The target was a CMP/dCMP-type deaminase domain-containing protein, possibly represented by only one of its domains. Its binding site comprised an N-terminal helix, an adjacent strand with the loop that follows it, and part of a later helix.

Target sequence: MKHTTWLKIAEVVAEESKCISQKVGCVIVKNNRVLSTGYNGTPSKQPNCCDVNQHLVNDGRFQDWVDDAAKHEHHEWSNIHEIHAEMNALLYSSPTERQGATLYTTLQPCYTCSKLIAGSGITRVIYHKSYPRTPPEAIKVLEDAGIIVNCIYDKGMNQ

Starting sequence of the 65-residue minibinder: SKEQRDILADFVTALEQLYRKKNGLPPLTPKEIEKLLGDKLSKDKKRYLRMYKKLEKIVKEEEEN

Binder helix 1 lay against the target's N-terminal helix (I9, V12, V13, E16), its strand (R33, V34, T37) and Y92, while binder helix 3 ran along the target from M1 to E15. All structures and binding effects described here were computed, and none was measured. Each variant carried substitutions in the binder and was compared with its parent, the best design up to that point.

## Variant 1: E61T

Binder E61, in helix 3, had no stable contact with the target. Its replacement by threonine was predicted to diminish binding, and the starting design remained the parent. T61 was likewise unengaged, although binder D10 gained packing and a hydrogen bond with target V34. These contacts did not explain the decline.

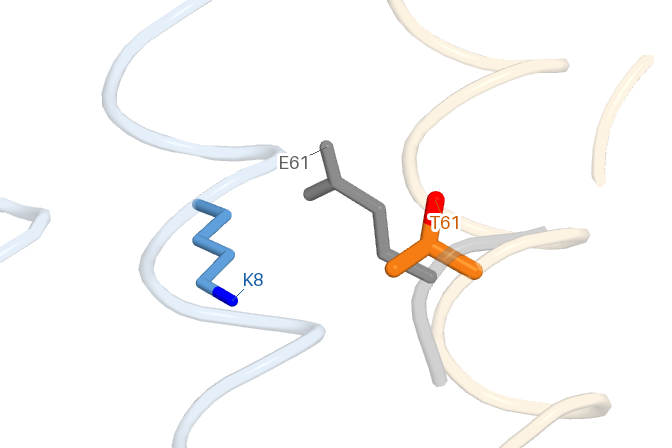
E61T near target K8, with the old side chain in gray, the new one in orange and the target in blue. Here and below, any dashes link polar atoms that lie close in one sampled model; only those that persist from model to model count as bonds in the text.

## Variant 2: M51I

In helix 3, binder M51 only grazed target E16. The modelled interface improved with isoleucine, and M51I was carried forward. I51 had no persistent target contact, so any benefit was presumably indirect, perhaps through the packing of the binder's own helices.

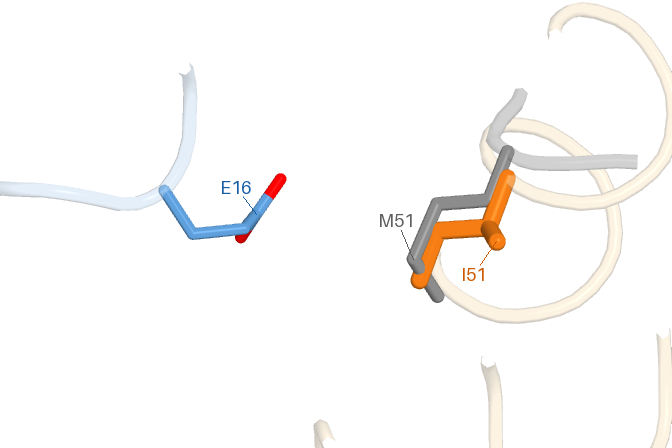
M51I beside target E16.

## Variant 3: F11K

The ring of binder F11, in helix 1, rested against target V12, V13 and E16. Lysine was predicted to diminish binding greatly and was not retained. The binder could no longer be placed reliably on the target. A charged, flexible side chain was probably a poor cover for the two valines, despite the nearby glutamate.

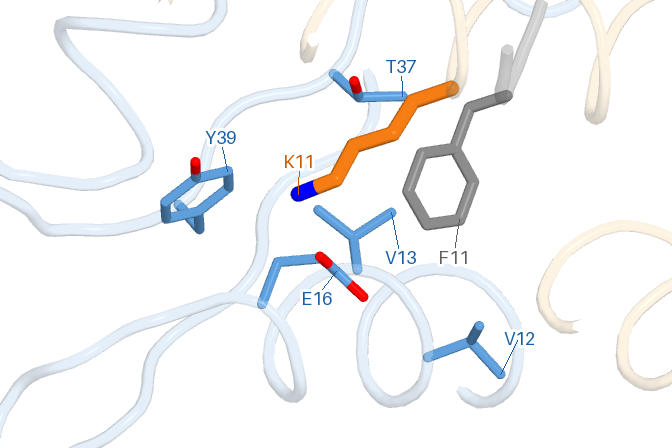
F11K with target V12, V13, E16, T37 and Y39.

## Variant 4: L55F

Binder L55, in helix 3, sat against target I9 and V12. With phenylalanine the modelled interface deteriorated sharply, so leucine was kept. F55 retained only I9, and the binder shifted: helix 1 lost contacts with target Y39 and Y92 and formed others with M1, W6 and R33. The ring may have been too bulky for this aliphatic patch.

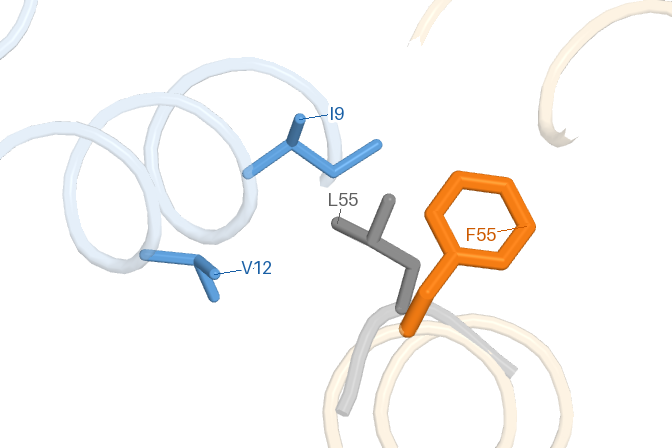
L55F with target I9 and V12.

## Variant 5: S1T+L55E

Binder S1, at the N terminus, touched target S44 and hydrogen-bonded through its backbone to Y92, while binder L55 covered target I9 and V12. The pair of substitutions was predicted to diminish binding severely and was dropped. No reliable bound arrangement emerged. Placing a carboxylate against hydrophobic residues seemed the likelier cause, although neither substitution was tested alone.

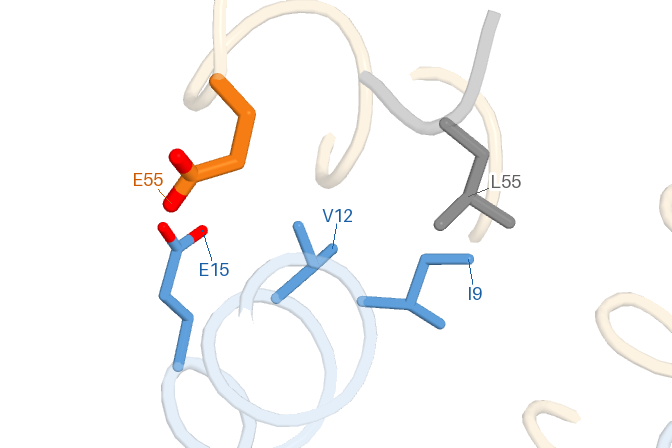
L55E with target I9, V12 and E15, with the variant superposed on the parent's pose.

## Variant 6: F11R

Arginine replaced the binder phenylalanine that contacted target V12, V13 and E16. Predicted binding fell steeply, and the parent was unchanged. As with lysine, the binder's position became uncertain. The flat guanidinium group apparently could not stand in for an aromatic ring, which suggested that positive charge was poorly tolerated here.

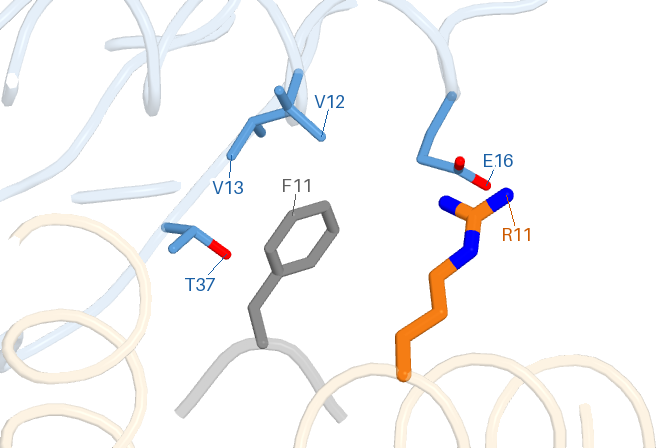
F11R overlaid on the parent's pose, with target V12, V13, E16 and T37.

## Variant 7: K40R

Binder K40 lay in a loop and made no lasting target contact. Arginine was predicted to boost binding, and this variant became the parent. R40 also lacked a stable partner in this model, but binder Q4 gained a hydrogen bond to the backbone of target Y39. That bond may have helped, though its link to the substitution was unclear.

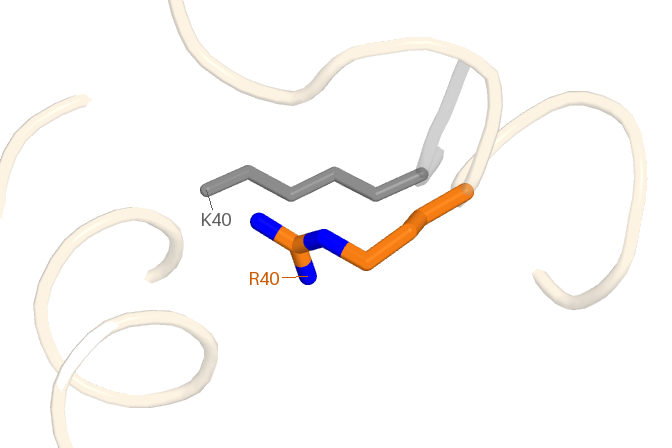
K40R, with no target residue near enough to be shown.

## Variant 8: D39S+L55V

Binder loop residue D39 had no regular target partner, whereas binder L55 contacted target I9 and V12. The modelled interface was about as good after both substitutions, and neither was adopted. S39 stayed unengaged and V55 only brushed I9. Binder L15 gained contact with target W6, and binder L8 lost target T37. Position 55 seemed to tolerate a smaller aliphatic residue better than a bulky or charged one, unless D39S masked a cost.

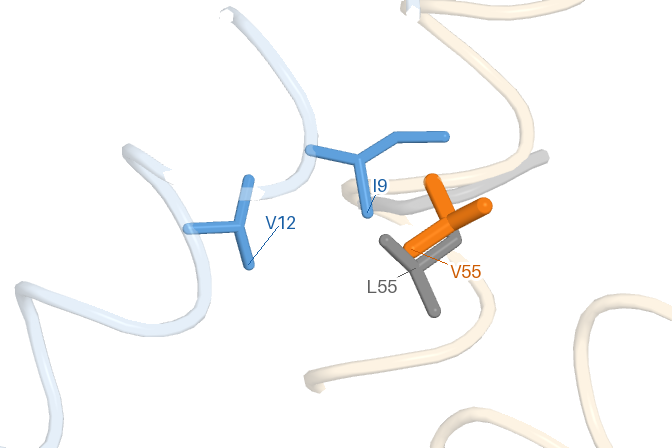
L55V with target I9 and V12.

## Variant 9: E16L

Binder E16, in helix 1, formed a salt bridge with target R33. Leucine caused a large deterioration of the modelled interface and was discarded. L16 found no stable partner, and the binder moved, losing contacts from S1 to target S44 and from Q4 to target Y39, while binder R47 paired with the target's own E16. The original salt bridge had probably helped hold helix 1 in register.

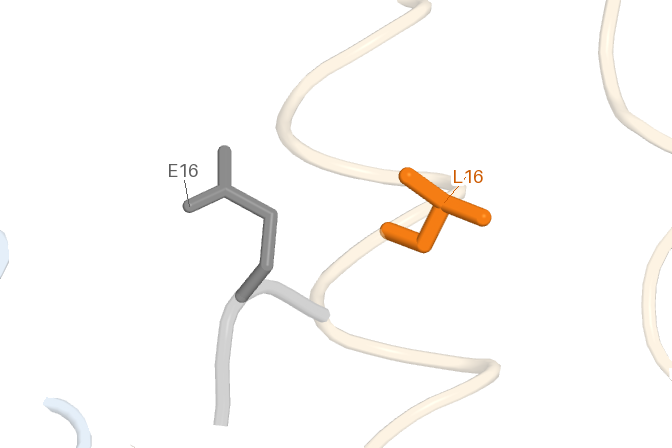
E16L with the parent binder superposed on the new pose, and no target residue within drawing range.

## Variant 10: Q4L

Near the start of helix 1, binder Q4 lay against target Y39, N88 and Y92, hydrogen-bonding to N88 and the Y39 backbone. Leucine was predicted to diminish binding greatly, so glutamine stayed. L4 held none of these contacts, and the binder shifted, with its I7 leaving target E16 for M1 and W6. Leucine is similar in size to glutamine, so the missing amide hydrogen bonds were the likely cause.

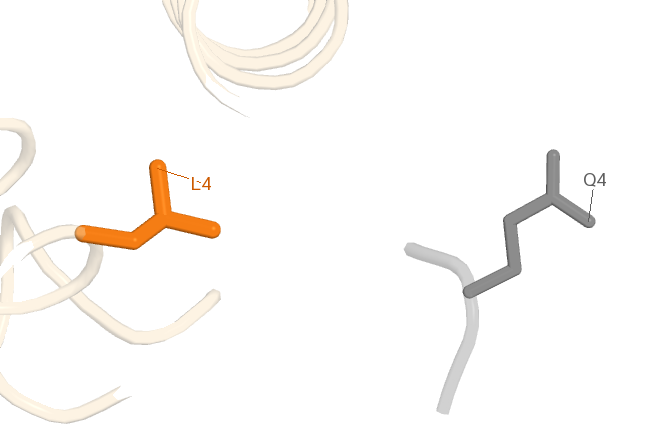
Q4L with the parent binder overlaid on the new pose, where no target residue was close enough to draw.

## Variant 11: E16H

Histidine replaced binder E16, the salt-bridge partner of target R33. The modelled interface deteriorated severely, and the parent was retained. H16 made no lasting contact, and the displaced binder lost interactions with target Y39, S44 and N88. Together with E16L, this suggested that the position needed a negative charge and that polarity alone was insufficient.

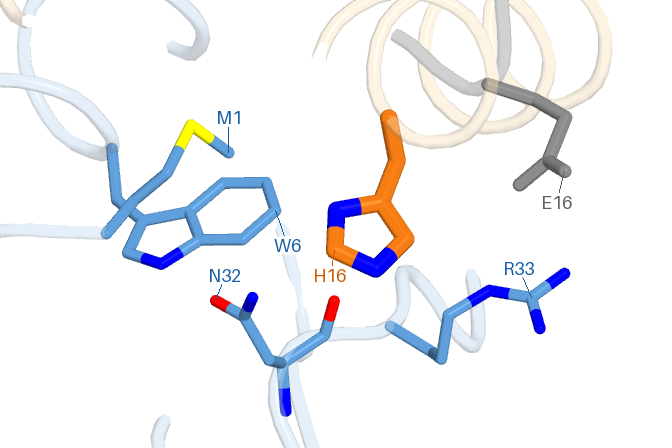
E16H with target M1, W6, N32 and R33, with the parent binder superposed on the new pose.

## Variant 12: L8N

Binder L8, in helix 1, made nonpolar contacts with target T37 and Y92. Asparagine was predicted to boost binding and was carried forward. N8 kept the Y92 contact and hydrogen-bonded to both the backbone and the side chain of T37. Satisfying these polar groups on the strand, which leucine could not do, probably outweighed a new close approach between the like charges of binder R20 and target R33.

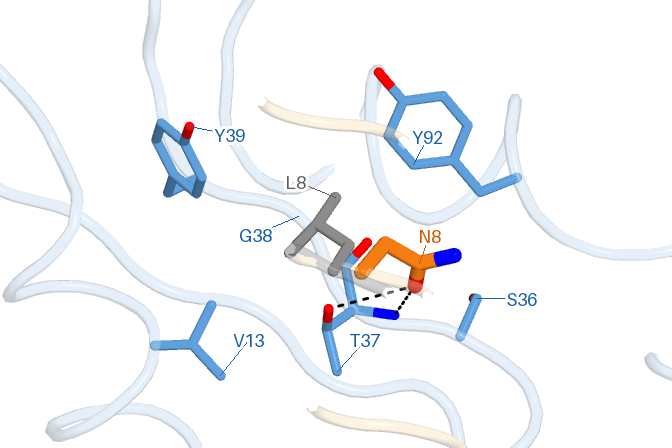
L8N with target V13, S36, T37, G38, Y39 and Y92.

## Variant 13: N65R

The binder's C-terminal N65 made only glancing contact with target K2. Arginine left predicted binding essentially unchanged and was not adopted. R65 lay near the positive charges of target K2 and K8, and binder E62 no longer packed against K2. A mobile chain end may have made this repulsion easy to accommodate.

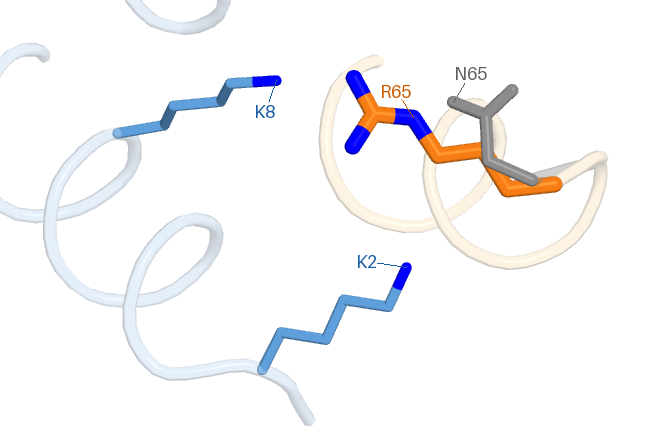
N65R with target K2 and K8.

## Variant 14: R40M

In the current parent, binder loop residue R40 hydrogen-bonded to the backbone of target Y92. With methionine the modelled interface neither improved nor deteriorated appreciably, and arginine was kept. M40 had no stable target contact. The hydrogen bond therefore appeared dispensable, and positive charge was an unlikely explanation for the earlier gain over lysine.

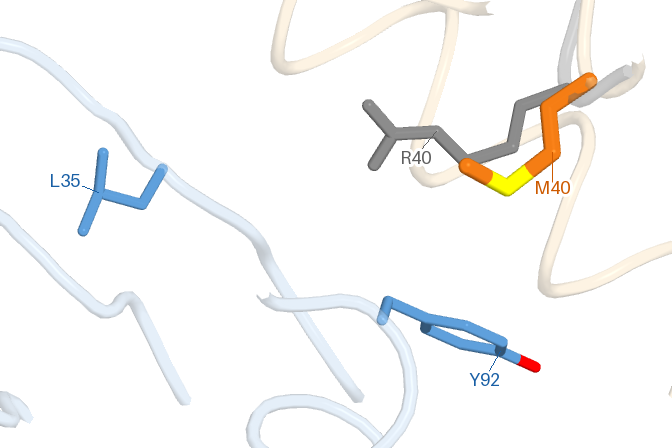
R40M with target L35 and Y92.

## Variant 15: N8T+Y19F

Both positions lay in binder helix 1, where N8 hydrogen-bonded to target T37 and touched Y92, and Y19 leaned on target R33. Together the substitutions were predicted to boost binding, and both entered the parent.

T8 packed against target S36 in place of Y92, kept the hydrogen bonds to T37 and added one through its own backbone. F19 still contacted R33. Binder F11 exchanged target E16 for I9, binder R40 bonded to the backbone of target L35, and binder R20 no longer crowded R33. Threonine may have seated the helix more snugly on the strand, but the gain could not be assigned to either substitution alone.

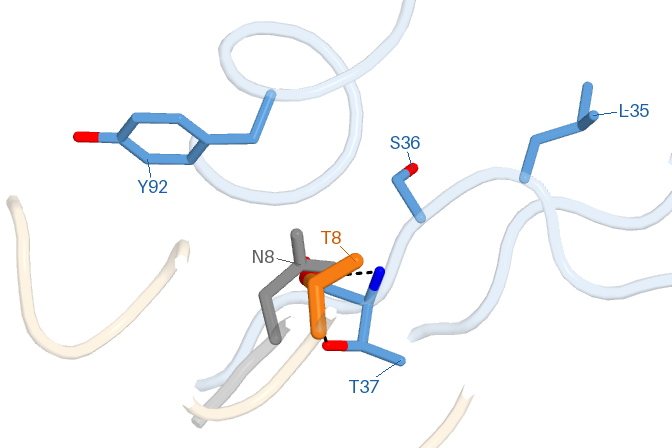
N8T with target L35, S36, T37 and Y92.

## Variant 16: F11H

Binder F11 now contacted target I9, V12, V13 and T37. The modelled interface deteriorated with histidine, which was not retained. H11 kept V13 and T37 and hydrogen-bonded to the latter, but lost I9 and V12, while binder T8 gave up part of its bonding to T37. The smaller, polar ring probably covered the hydrophobic patch less well, although it was less disruptive than lysine or arginine had been.

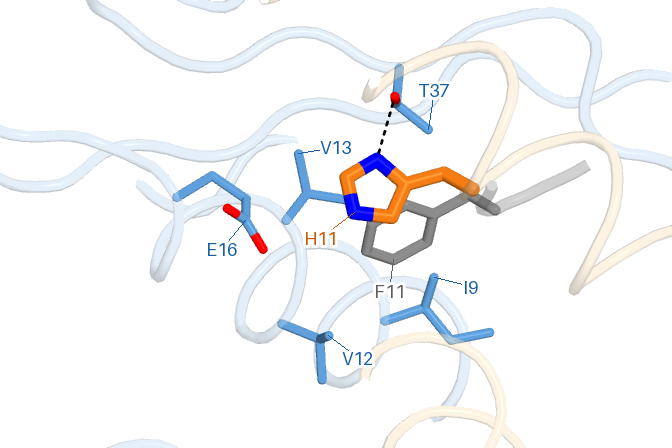
F11H with target I9, V12, V13, E16 and T37.

## Variant 17: T8H

Binder T8 touched target S36 and hydrogen-bonded to the backbone and side chain of T37. Histidine was predicted to diminish binding, so threonine remained. H8 contacted S36 and Y92 but kept only the bond to the T37 backbone. Binder F11 lost target I9, and binder R40 lost target L35. The larger side chain may have prevented a close fit against the strand.

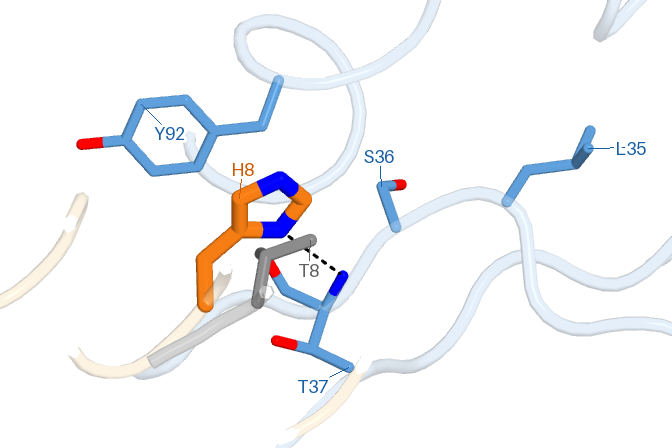
T8H with target L35, S36, T37 and Y92.

## Variant 18: T8H+F19E

These substitutions replaced binder T8, which engaged target S36 and T37, and binder F19, which rested on target R33. The modelled interface deteriorated, and neither was kept. H8 behaved as it had alone, while E19 formed no salt bridge with R33 and merely skimmed target N32. Because T8H was unfavorable by itself, the effect of F19E remained uncertain, except that it did not rescue the variant.

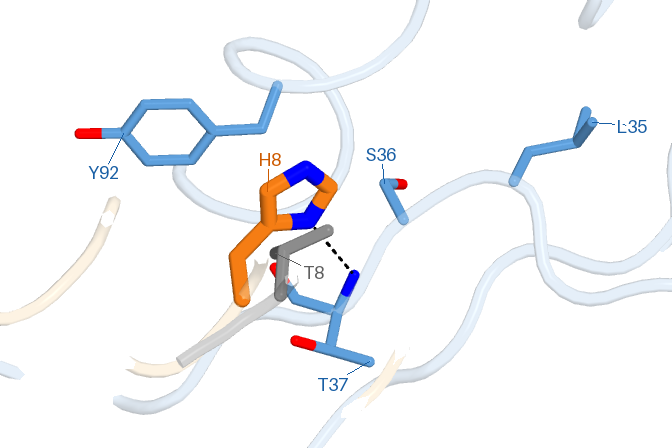
T8H in the double variant, with target L35, S36, T37 and Y92.

## Final design and target preferences

The best design was variant 15, which differed from the start by L8T+Y19F+K40R+M51I. It was predicted to bind far better than the starting design, and its interface was modelled with confidence.

Final sequence: SKEQRDITADFVTALEQLFRKKNGLPPLTPKEIEKLLGDRLSKDKKRYLRIYKKLEKIVKEEEEN

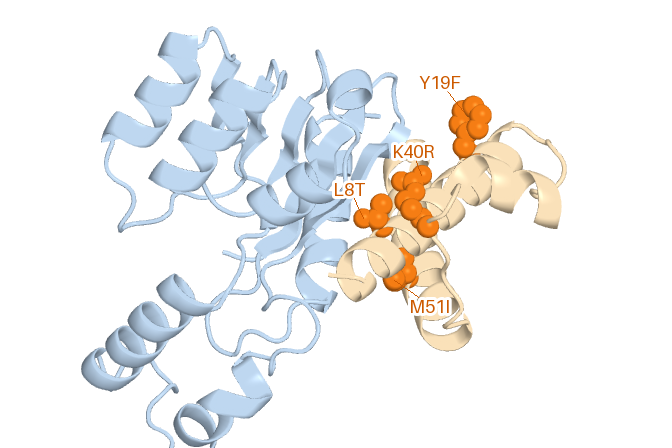
The final complex, with the target in pale blue, the binder in pale orange and the side chains that differed from the start as orange spheres.

The predictions favored nonpolar side chains against the target's N-terminal helix. Phenylalanine at binder position 11 covered target I9, V12 and V13, and an aliphatic residue at position 55 adjoined it, with leucine retained and valine apparently tolerated.

Along the target strand, the predictions favored specific polar partners: glutamine at binder position 4 for the Y39 backbone, a compact hydrogen-bonding residue such as threonine or asparagine at position 8 for T37, and glutamate at position 16 for R33. An aromatic residue at position 19 also lay against R33, though its contribution was not isolated. Isoleucine at 51 and arginine at 40 were favored over the starting residues without a clear explanation in the contacts. Binder R50, K54, I58 and E62 added contacts along the target's N-terminal region but were never varied.

The models argued against positive charge or histidine at binder position 11, a bulky ring and probably an acid at 55, histidine at 8, threonine at 61, and removal of the amide at 4 or the carboxylate at 16. Added hydrophobicity was no general route to better predicted binding: at positions 4, 8 and 16, leucine was inferior to a side chain that matched the polar group it faced.